# Helical minibinders against a Nocardioides DUF6916 protein

A phenylalanine on one of the target's strands was the landmark of this site, approached by two helices of a 91-residue minibinder. The target was a DUF6916 domain-containing protein from Nocardioides, possibly just one domain of it.

Target sequence: MTEWLTHDDFAGLVGDGFDLVLPDGEVLALTLAQAALSPQVGGAGPDGTPRQQFSLLFHGPVAPVLPQATRTLRHARLGTFETFLVPVGPRGDVMQYEAVYA

Starting binder: SISAELDRALDILGQALAMANKLIDRIKNQGEETEMAIQTLQDVVEYAREQIEEAERLLAALDPDHPDYERFRNDLADFKAKYRRVLERLQ

A model of the two together, with the target as the first chain:
């Protein structure tokens, strides 16, 4: 099954916790801080439906800093999905991670 | 299946290229030229290259008569063009 996520899937979830599942099975808690639409339109999905580009900003523990990679995330409503997640620097007492969907 | 793996690889490639462009914008257009930001951008670009190679392997393994073969080939070509434009922006 191919998961084709859109901005609408995340817009109502700002403030929610997401579990980042590490390769060893440990879970790192993230909070979705922002879901922002881009004016750019990305490519068509598997069914040909276009997806407007959007970005997600997550907050996580300030340490350890996870290197960029495709990560497995879980959310109670969205289930399990993969996202390419990039650390973009600390802010106060959190580390910021970003994903861009195109 | 090969086609499912190819869909996934192309989705991840699209995410990586969009991230690369956003990081370039931050570095070049917003003055955020830290050593960490530059290294992160380089890592993202390398990851995108790896996803192109994976997608190329998958397309080569896909039955040419698969009903989505031409769509996959065109999508990969478009992403490769986007990747080349990212490299151009890095100068």
């Amino acid at each position: 099954m191919t998961e084709w996520l859109t901005h609408d899937d995340f817009a109502g979830l700002v403030g929610d916790g997401f579990d980042l599942v590490l390769p060893d099975g440990e879970v790192l808690a993230l909070t979705l801080a922002q879901a922002a639409l881009s004016p750019q339109v990305g490519g068509a999905g598997p069914d040909g439906t276009p997806r407007q580009q959007f970005s997600l900003l997550f907050h996580g523990p300030v340490a350890p800093v996870l290197p960029q990679a495709t990560r497995t995330l879980r959310h109670a409503r969205l289930g399990t999905f993969e996202t390419f997640l990039v650390p973009v620097g600390p802010r106060g007492d959190v580390m910021q991670y970003e994903a861009v969907y195109a | 299946s090969i086609s499912a793996e190819l869909d996934r690889a192309l989705d991840i490639l699209g995410q990586a290229l969009a991230m690369a462009n956003k990081l370039i914008d931050r570095i070049k257009n917003q003055g955020e030229e830290t050593e960490m930001a530059i290294q992160t951008l380089q890592d993202v670009v390398e990851y995108a290259r790896e996803q192109i190679e994976e997608a190329e392997r998958l397309l080569a393994a896909l039955d040419p008569d698969h009903p989505d073969y031409e769509r996959f080939r065109n999508d990969l070509a478009d992403f490769k063009a986007k990747y080349r434009r990212v490299l151009e922006r890095l100068q």

That residue, Phe84, initially met the binder's Gln15, Ala16 and Met19 from helix 1, and Val44 and Tyr47 from helix 2. Helix 1 also formed salt bridges with the target's Arg51, Glu82 and Glu98. All structures and binding changes described here came from a model's assessment of each variant's interface, and none was measured. Each step altered the running best and was compared with it.

## Helix 1 beside the target's Arg51, Thr70 and Phe84

Step 1 put glutamate in place of the binder's Asp11, and was predicted to be advantageous. Aspartate had rested against the target's Trp4 and formed a salt bridge with Arg51, while glutamate kept only the bridge. Its extra methylene may have let the charges meet more comfortably. Glu11 entered the running best.

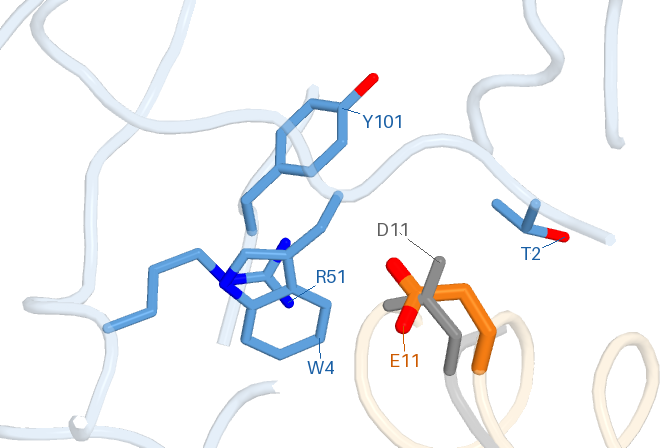
Glutamate in place of Asp11 near the target's Trp4 and Arg51, with the old side chain gray, the new one orange and target residues blue. Only one of the repeated predictions is pictured each time, with dashes for its possible hydrogen bonds; a bond that most other predictions lack is treated as absent in the text.

Leucine in place of Ile12, in step 2, was disfavored by the calculation. Both side chains lay against the target's Thr70, so the contacts offered no explanation. Isoleucine branches closer to the backbone and may simply have fitted better. It was kept.

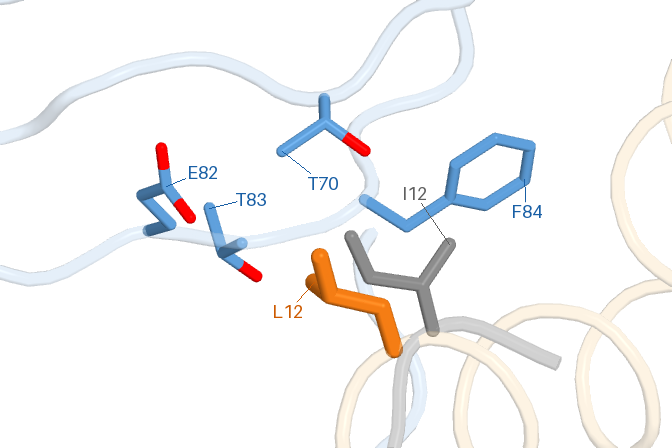
Leucine in place of Ile12, with the target's Thr70, Glu82, Thr83 and Phe84.

Step 3 tried tyrosine in place of Ala16, which was predicted to be damaging. The ring touched the target's Phe84, as alanine had. The binder gained contacts with Ala102 and Gln68, but both Ile12 and Tyr47 lost their hold on Thr70. This suggested that the bulky ring had shifted the helices on the target, and Ala16 stayed.

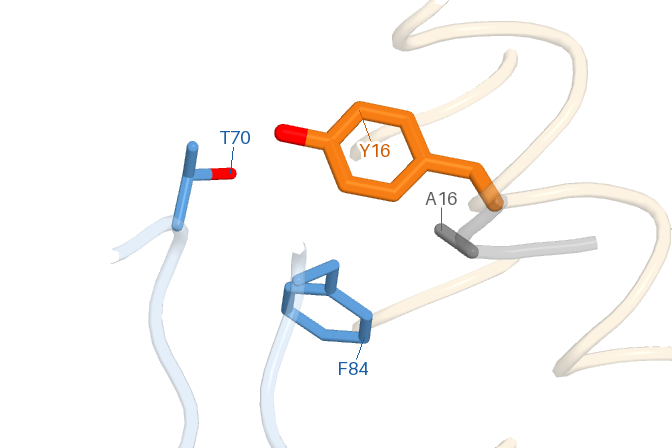
Tyrosine in place of Ala16, beside the target's Thr70 and Phe84.

## Helix 1 over the target's Glu98 and Val100

In step 4, glutamine in place of Lys22 was predicted to be tolerated. Lysine had lain along the target's Glu98, formed a salt bridge with it and hydrogen-bonded to Ser55. Glutamine offered only a hydrogen bond to Glu98, so the positive charge appeared dispensable. With nothing gained, the running best retained lysine.

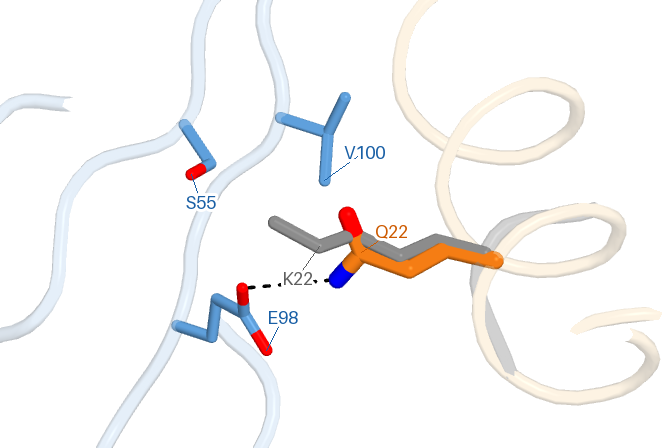
Glutamine in place of Lys22, with the target's Ser55, Glu98 and Val100.

Step 5 combined serine in place of Ala18 with leucine in place of Lys22, and the calculation disfavored the pair. Serine still met the target's Val100, but brought a hydroxyl to a nonpolar neighbor. Leucine only grazed Glu98 and Val100, giving up lysine's polar bonds. This step alone could not separate the two effects, and neither substitution was kept.

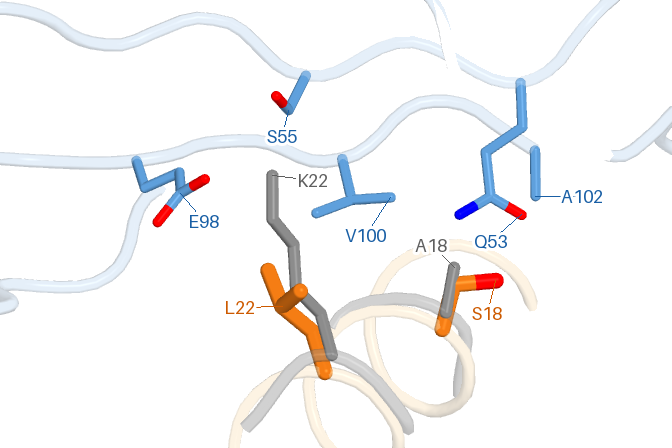
Serine in place of Ala18 and leucine in place of Lys22, near the target's Ser55, Glu98 and Val100.

Serine in place of Met19, with glutamine in place of Lys22, left the prediction essentially unchanged in step 6. Methionine had spread over the target's Phe84, Val86, Glu98, Ala99 and Val100, whereas serine reached only Phe84. Gln22 bonded to Ser55 and lay against Glu98 and Val100. The Arg51 bridge and the contact between Ile12 and Thr70 disappeared, but new contacts with the target's Val65, Val88 and Met95 may have compensated. The pair was not adopted.

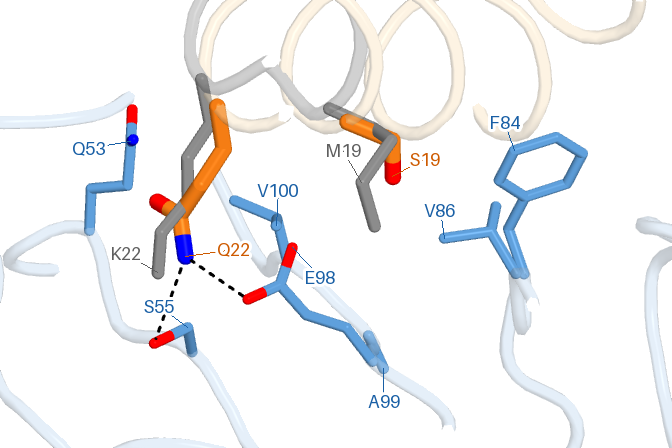
Serine in place of Met19 and glutamine in place of Lys22, with the target's Ser55, Phe84, Val86, Glu98 and Val100.

For step 7, arginine in place of Lys22 and methionine in place of Val44 were together predicted to be damaging. Arginine preserved the Glu98 bridge but not the Ser55 bond. On helix 2, methionine extended valine's contact with Phe84 to Val86. The binder gained contacts around Val88 and Met95, but lost those of Glu11 with Arg51, Ile12 with Thr70, and Gln15 with the Phe84 backbone. The longer side chains may have displaced helix 1, and both were dropped.

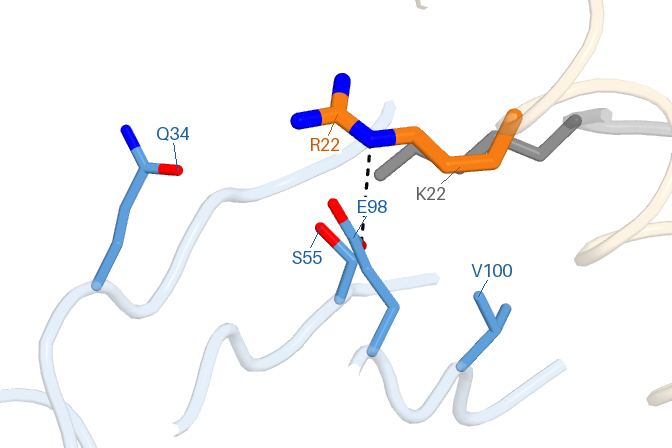
Arginine in place of Lys22, near the target's Ser55, Glu98 and Val100.

Step 8 paired isoleucine in place of Met19 with arginine in place of Lys22, a combination the calculation disfavored. Isoleucine covered the target's Phe84, Val86 and Val100 but missed Glu98 and Ala99. Despite gains at Val86, Pro87 and Met95, the losses along helix 1 repeated those of step 7. Arginine, common to both, was a plausible cause, although it was never tested alone. The running best stood.

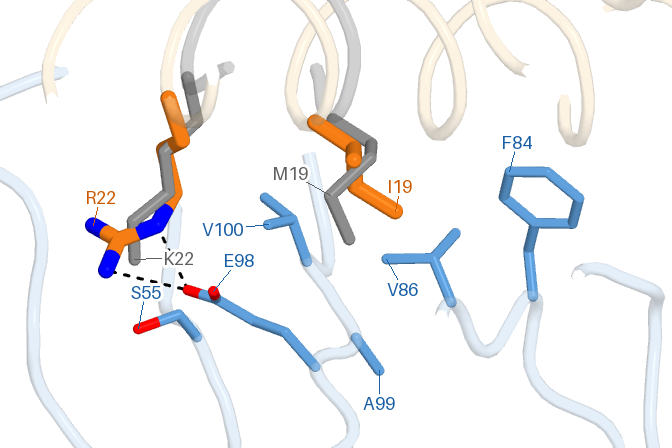
Isoleucine in place of Met19 and arginine in place of Lys22, with the target's Ser55, Phe84, Val86, Glu98 and Val100.

On its own, leucine in place of Lys22 was predicted to be tolerated in step 9, and was not carried forward. It again only brushed the target's Glu98 and Val100, further evidence that lysine's bonds were optional. This pointed to Ser18 as the liability in step 5, at least alongside leucine, perhaps because its hydroxyl suited Val100 poorly.

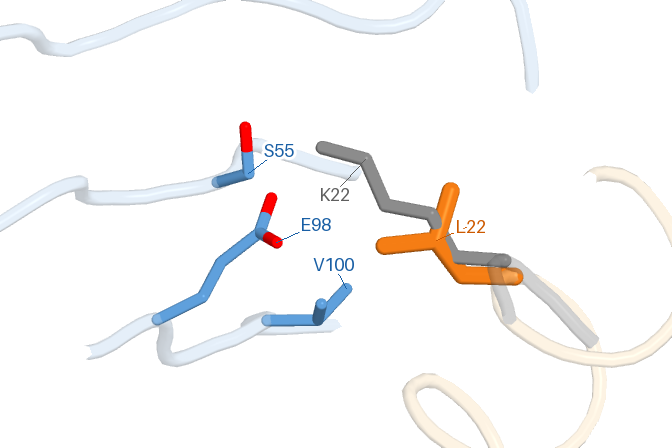
Leucine in place of Lys22, facing the target's Ser55, Glu98 and Val100.

## Helix 2 along the target's Pro87 and Gln68

Step 10 placed valine in place of Thr40 and made no appreciable difference to the calculation. These similarly shaped side chains both skimmed the target's Val86 and Pro87, so the hydroxyl seemed unimportant. The binder's Met36 picked up a contact with Pro87 without evident benefit, and Thr40 remained.

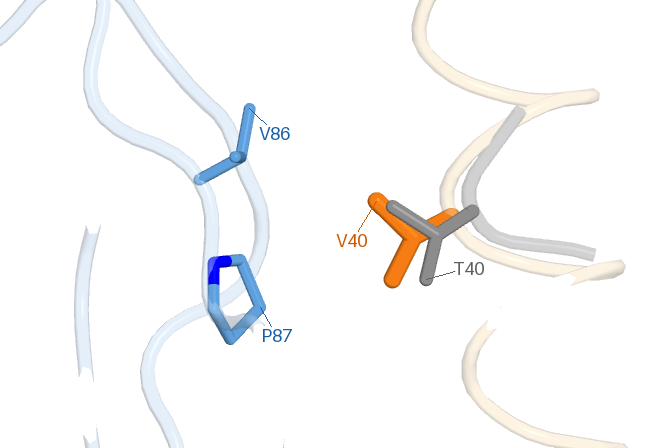
Valine in place of Thr40, by the target's Val86 and Pro87.

Leucine in place of Gln42 and serine in place of Tyr47 made up step 11, which the calculation favored. Neither residue at position 42 contacted the target consistently. Serine still touched Phe84, but hydrogen-bonded to Gln68 where tyrosine had bonded to Thr70. Phe84 also gained the binder's Ile12 as a partner and lost Met19. Removing the ring may have let the helices settle differently, although a contribution from helix-friendly Leu42 could not be excluded. Both joined the running best.

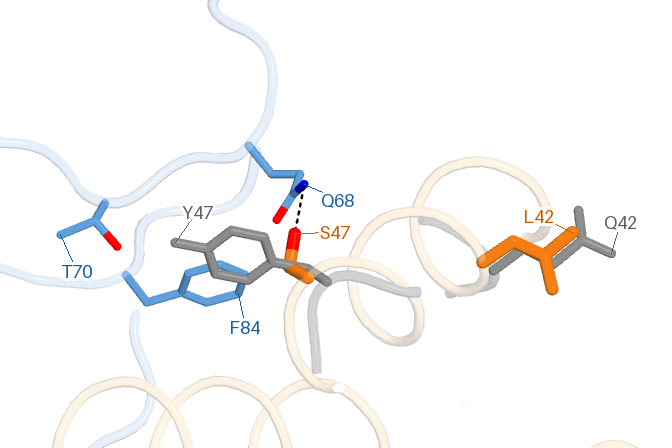
Leucine in place of Gln42 and serine in place of Tyr47, with the target's Gln68, Thr70 and Phe84.

## The charged contacts of helix 1

Step 12 introduced glutamine in place of Arg8 and isoleucine in place of Glu11, and was predicted to be damaging. Arg8 by then had only a marginal contact with the target's Thr2 and Glu82, and glutamine formed a hydrogen bond to Glu82. Isoleucine gave up the Arg51 bridge and found no lasting partner. That loss was a plausible cause, though it was not isolated and step 6 had absorbed it. Both substitutions were discarded.

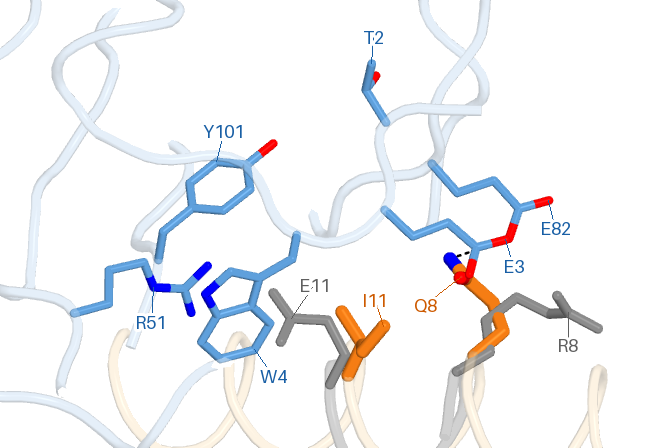
Glutamine in place of Arg8 and isoleucine in place of Glu11, near the target's Thr2, Arg51 and Glu82.

The calculation disfavored step 13, threonine in place of Arg26 with serine in place of Leu42. The short, neutral threonine lost the bridge to the target's Glu98, while position 42 stayed clear of the target. Both newcomers are also poorer helix formers, so either could have contributed. A new contact between the binder's Met36 and the target's Val88 did not offset this, and the pair was set aside.

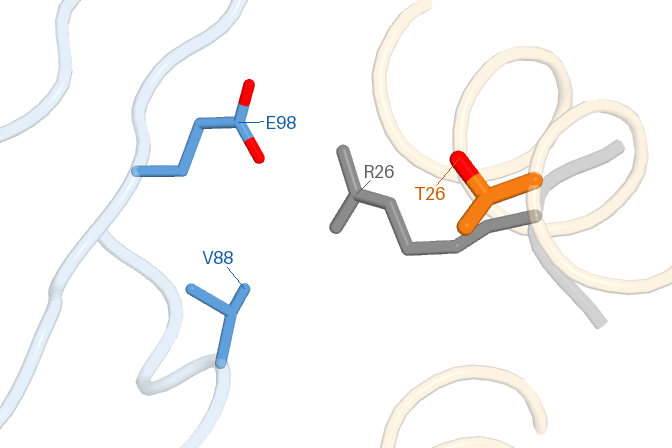
Threonine in place of Arg26, with the target's Val88 and Glu98.

In step 14, glutamate in place of Met19 and alanine in place of Lys22 were predicted to be damaging. Glutamate still touched the target's Val86 and Glu98 but left Ala99 and Val100. Alanine made no stable contact, and Ile12 came away from Phe84. Since earlier substitutions at both positions had been tolerated, the likeliest trouble was a negative charge beside Glu98 with no lysine to offset it. Neither was retained.

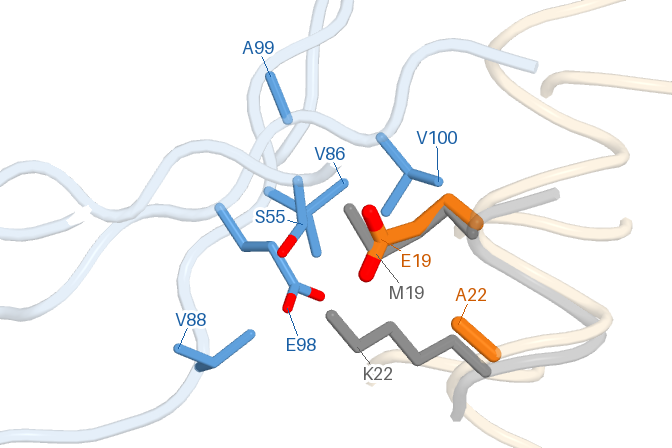
Glutamate in place of Met19 and alanine in place of Lys22, around the target's Val86, Glu98 and Val100.

Tryptophan in place of Arg26, in step 15, was predicted to be severely damaging. The bridge to the target's Glu98 vanished, and the ring found no regular contact in return. Together with step 13, this suggested that the bridge mattered, though its loss alone did not explain so large a penalty. Arg26 stayed.

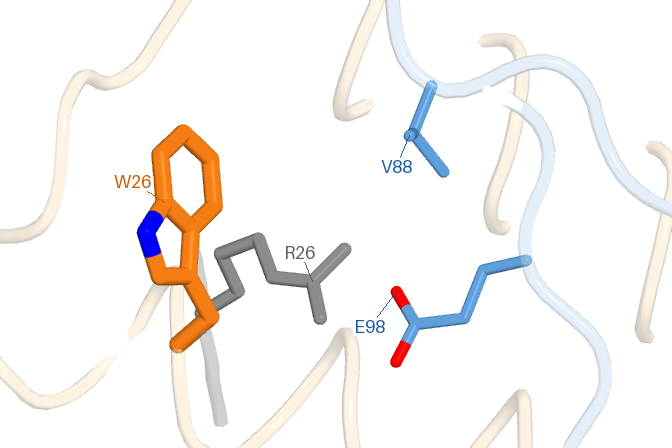
Tryptophan in place of Arg26, near the target's Val88 and Glu98.

## Helix 2 facing the target's Phe84

Step 16 put phenylalanine in place of the binder's Gln51, and was predicted to be advantageous. Glutamine had made no sustained contact, whereas the new ring settled against the target's Phe84. Ile12 and Gln15 stopped packing against that residue, and Asp43 against Gln68, but the aromatic pairing apparently outweighed these losses. Phe51 was kept.

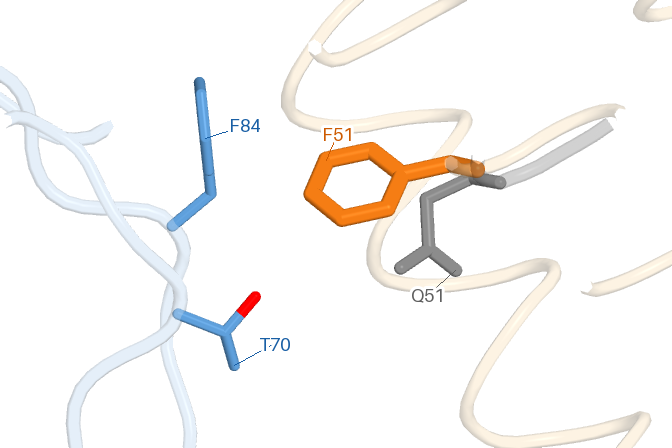
Phenylalanine in place of the binder's Gln51, with the target's Thr70 and Phe84.

## The whole interface

The best design overall carried Glu11, Leu42, Ser47 and Phe51. The calculation favored it far above the starting binder and modelled its interface confidently.

Final binder: SISAELDRALEILGQALAMANKLIDRIKNQGEETEMAIQTLLDVVESAREFIEEAERLLAALDPDHPDYERFRNDLADFKAKYRRVLERLQ

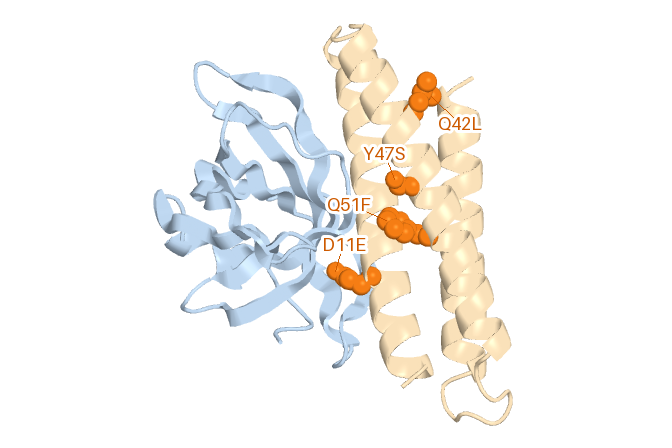
The final complex, with the target pale blue, the binder pale orange and side chains that differ from the start shown as orange spheres.

## What this target wants

The predictions favored surrounding the target's Phe84 with side chains of graded size: a small Ala16, a compact Val44 and an aromatic Phe51. Ser47, adopted together with Leu42, touched the same ring while bonding to Gln68. Along helix 1, the preferred design set the branched Ile12 against Thr70 and Thr83, and bonded Gln15 to Thr83 and the Phe84 backbone. The small, nonpolar Ala18 met Val100, and Met19 covered the patch around Val86 and Ala99.

Complementary charges were favored on either side of this core, with Glu11 facing the target's Arg51 and Arg26 facing Glu98. There was more latitude at binder position 22, which accepted glutamine or leucine, at position 40, which accepted valine, and at position 19, which accepted serine alongside Gln22.

The calculations argued against leucine at position 12, a bulky ring at 16 and, above all, tryptophan at 26. On the less direct evidence of paired substitutions, they also discouraged serine at 18, arginine at 22, isoleucine at 11, and an acidic residue at 19 beside the target's Glu98.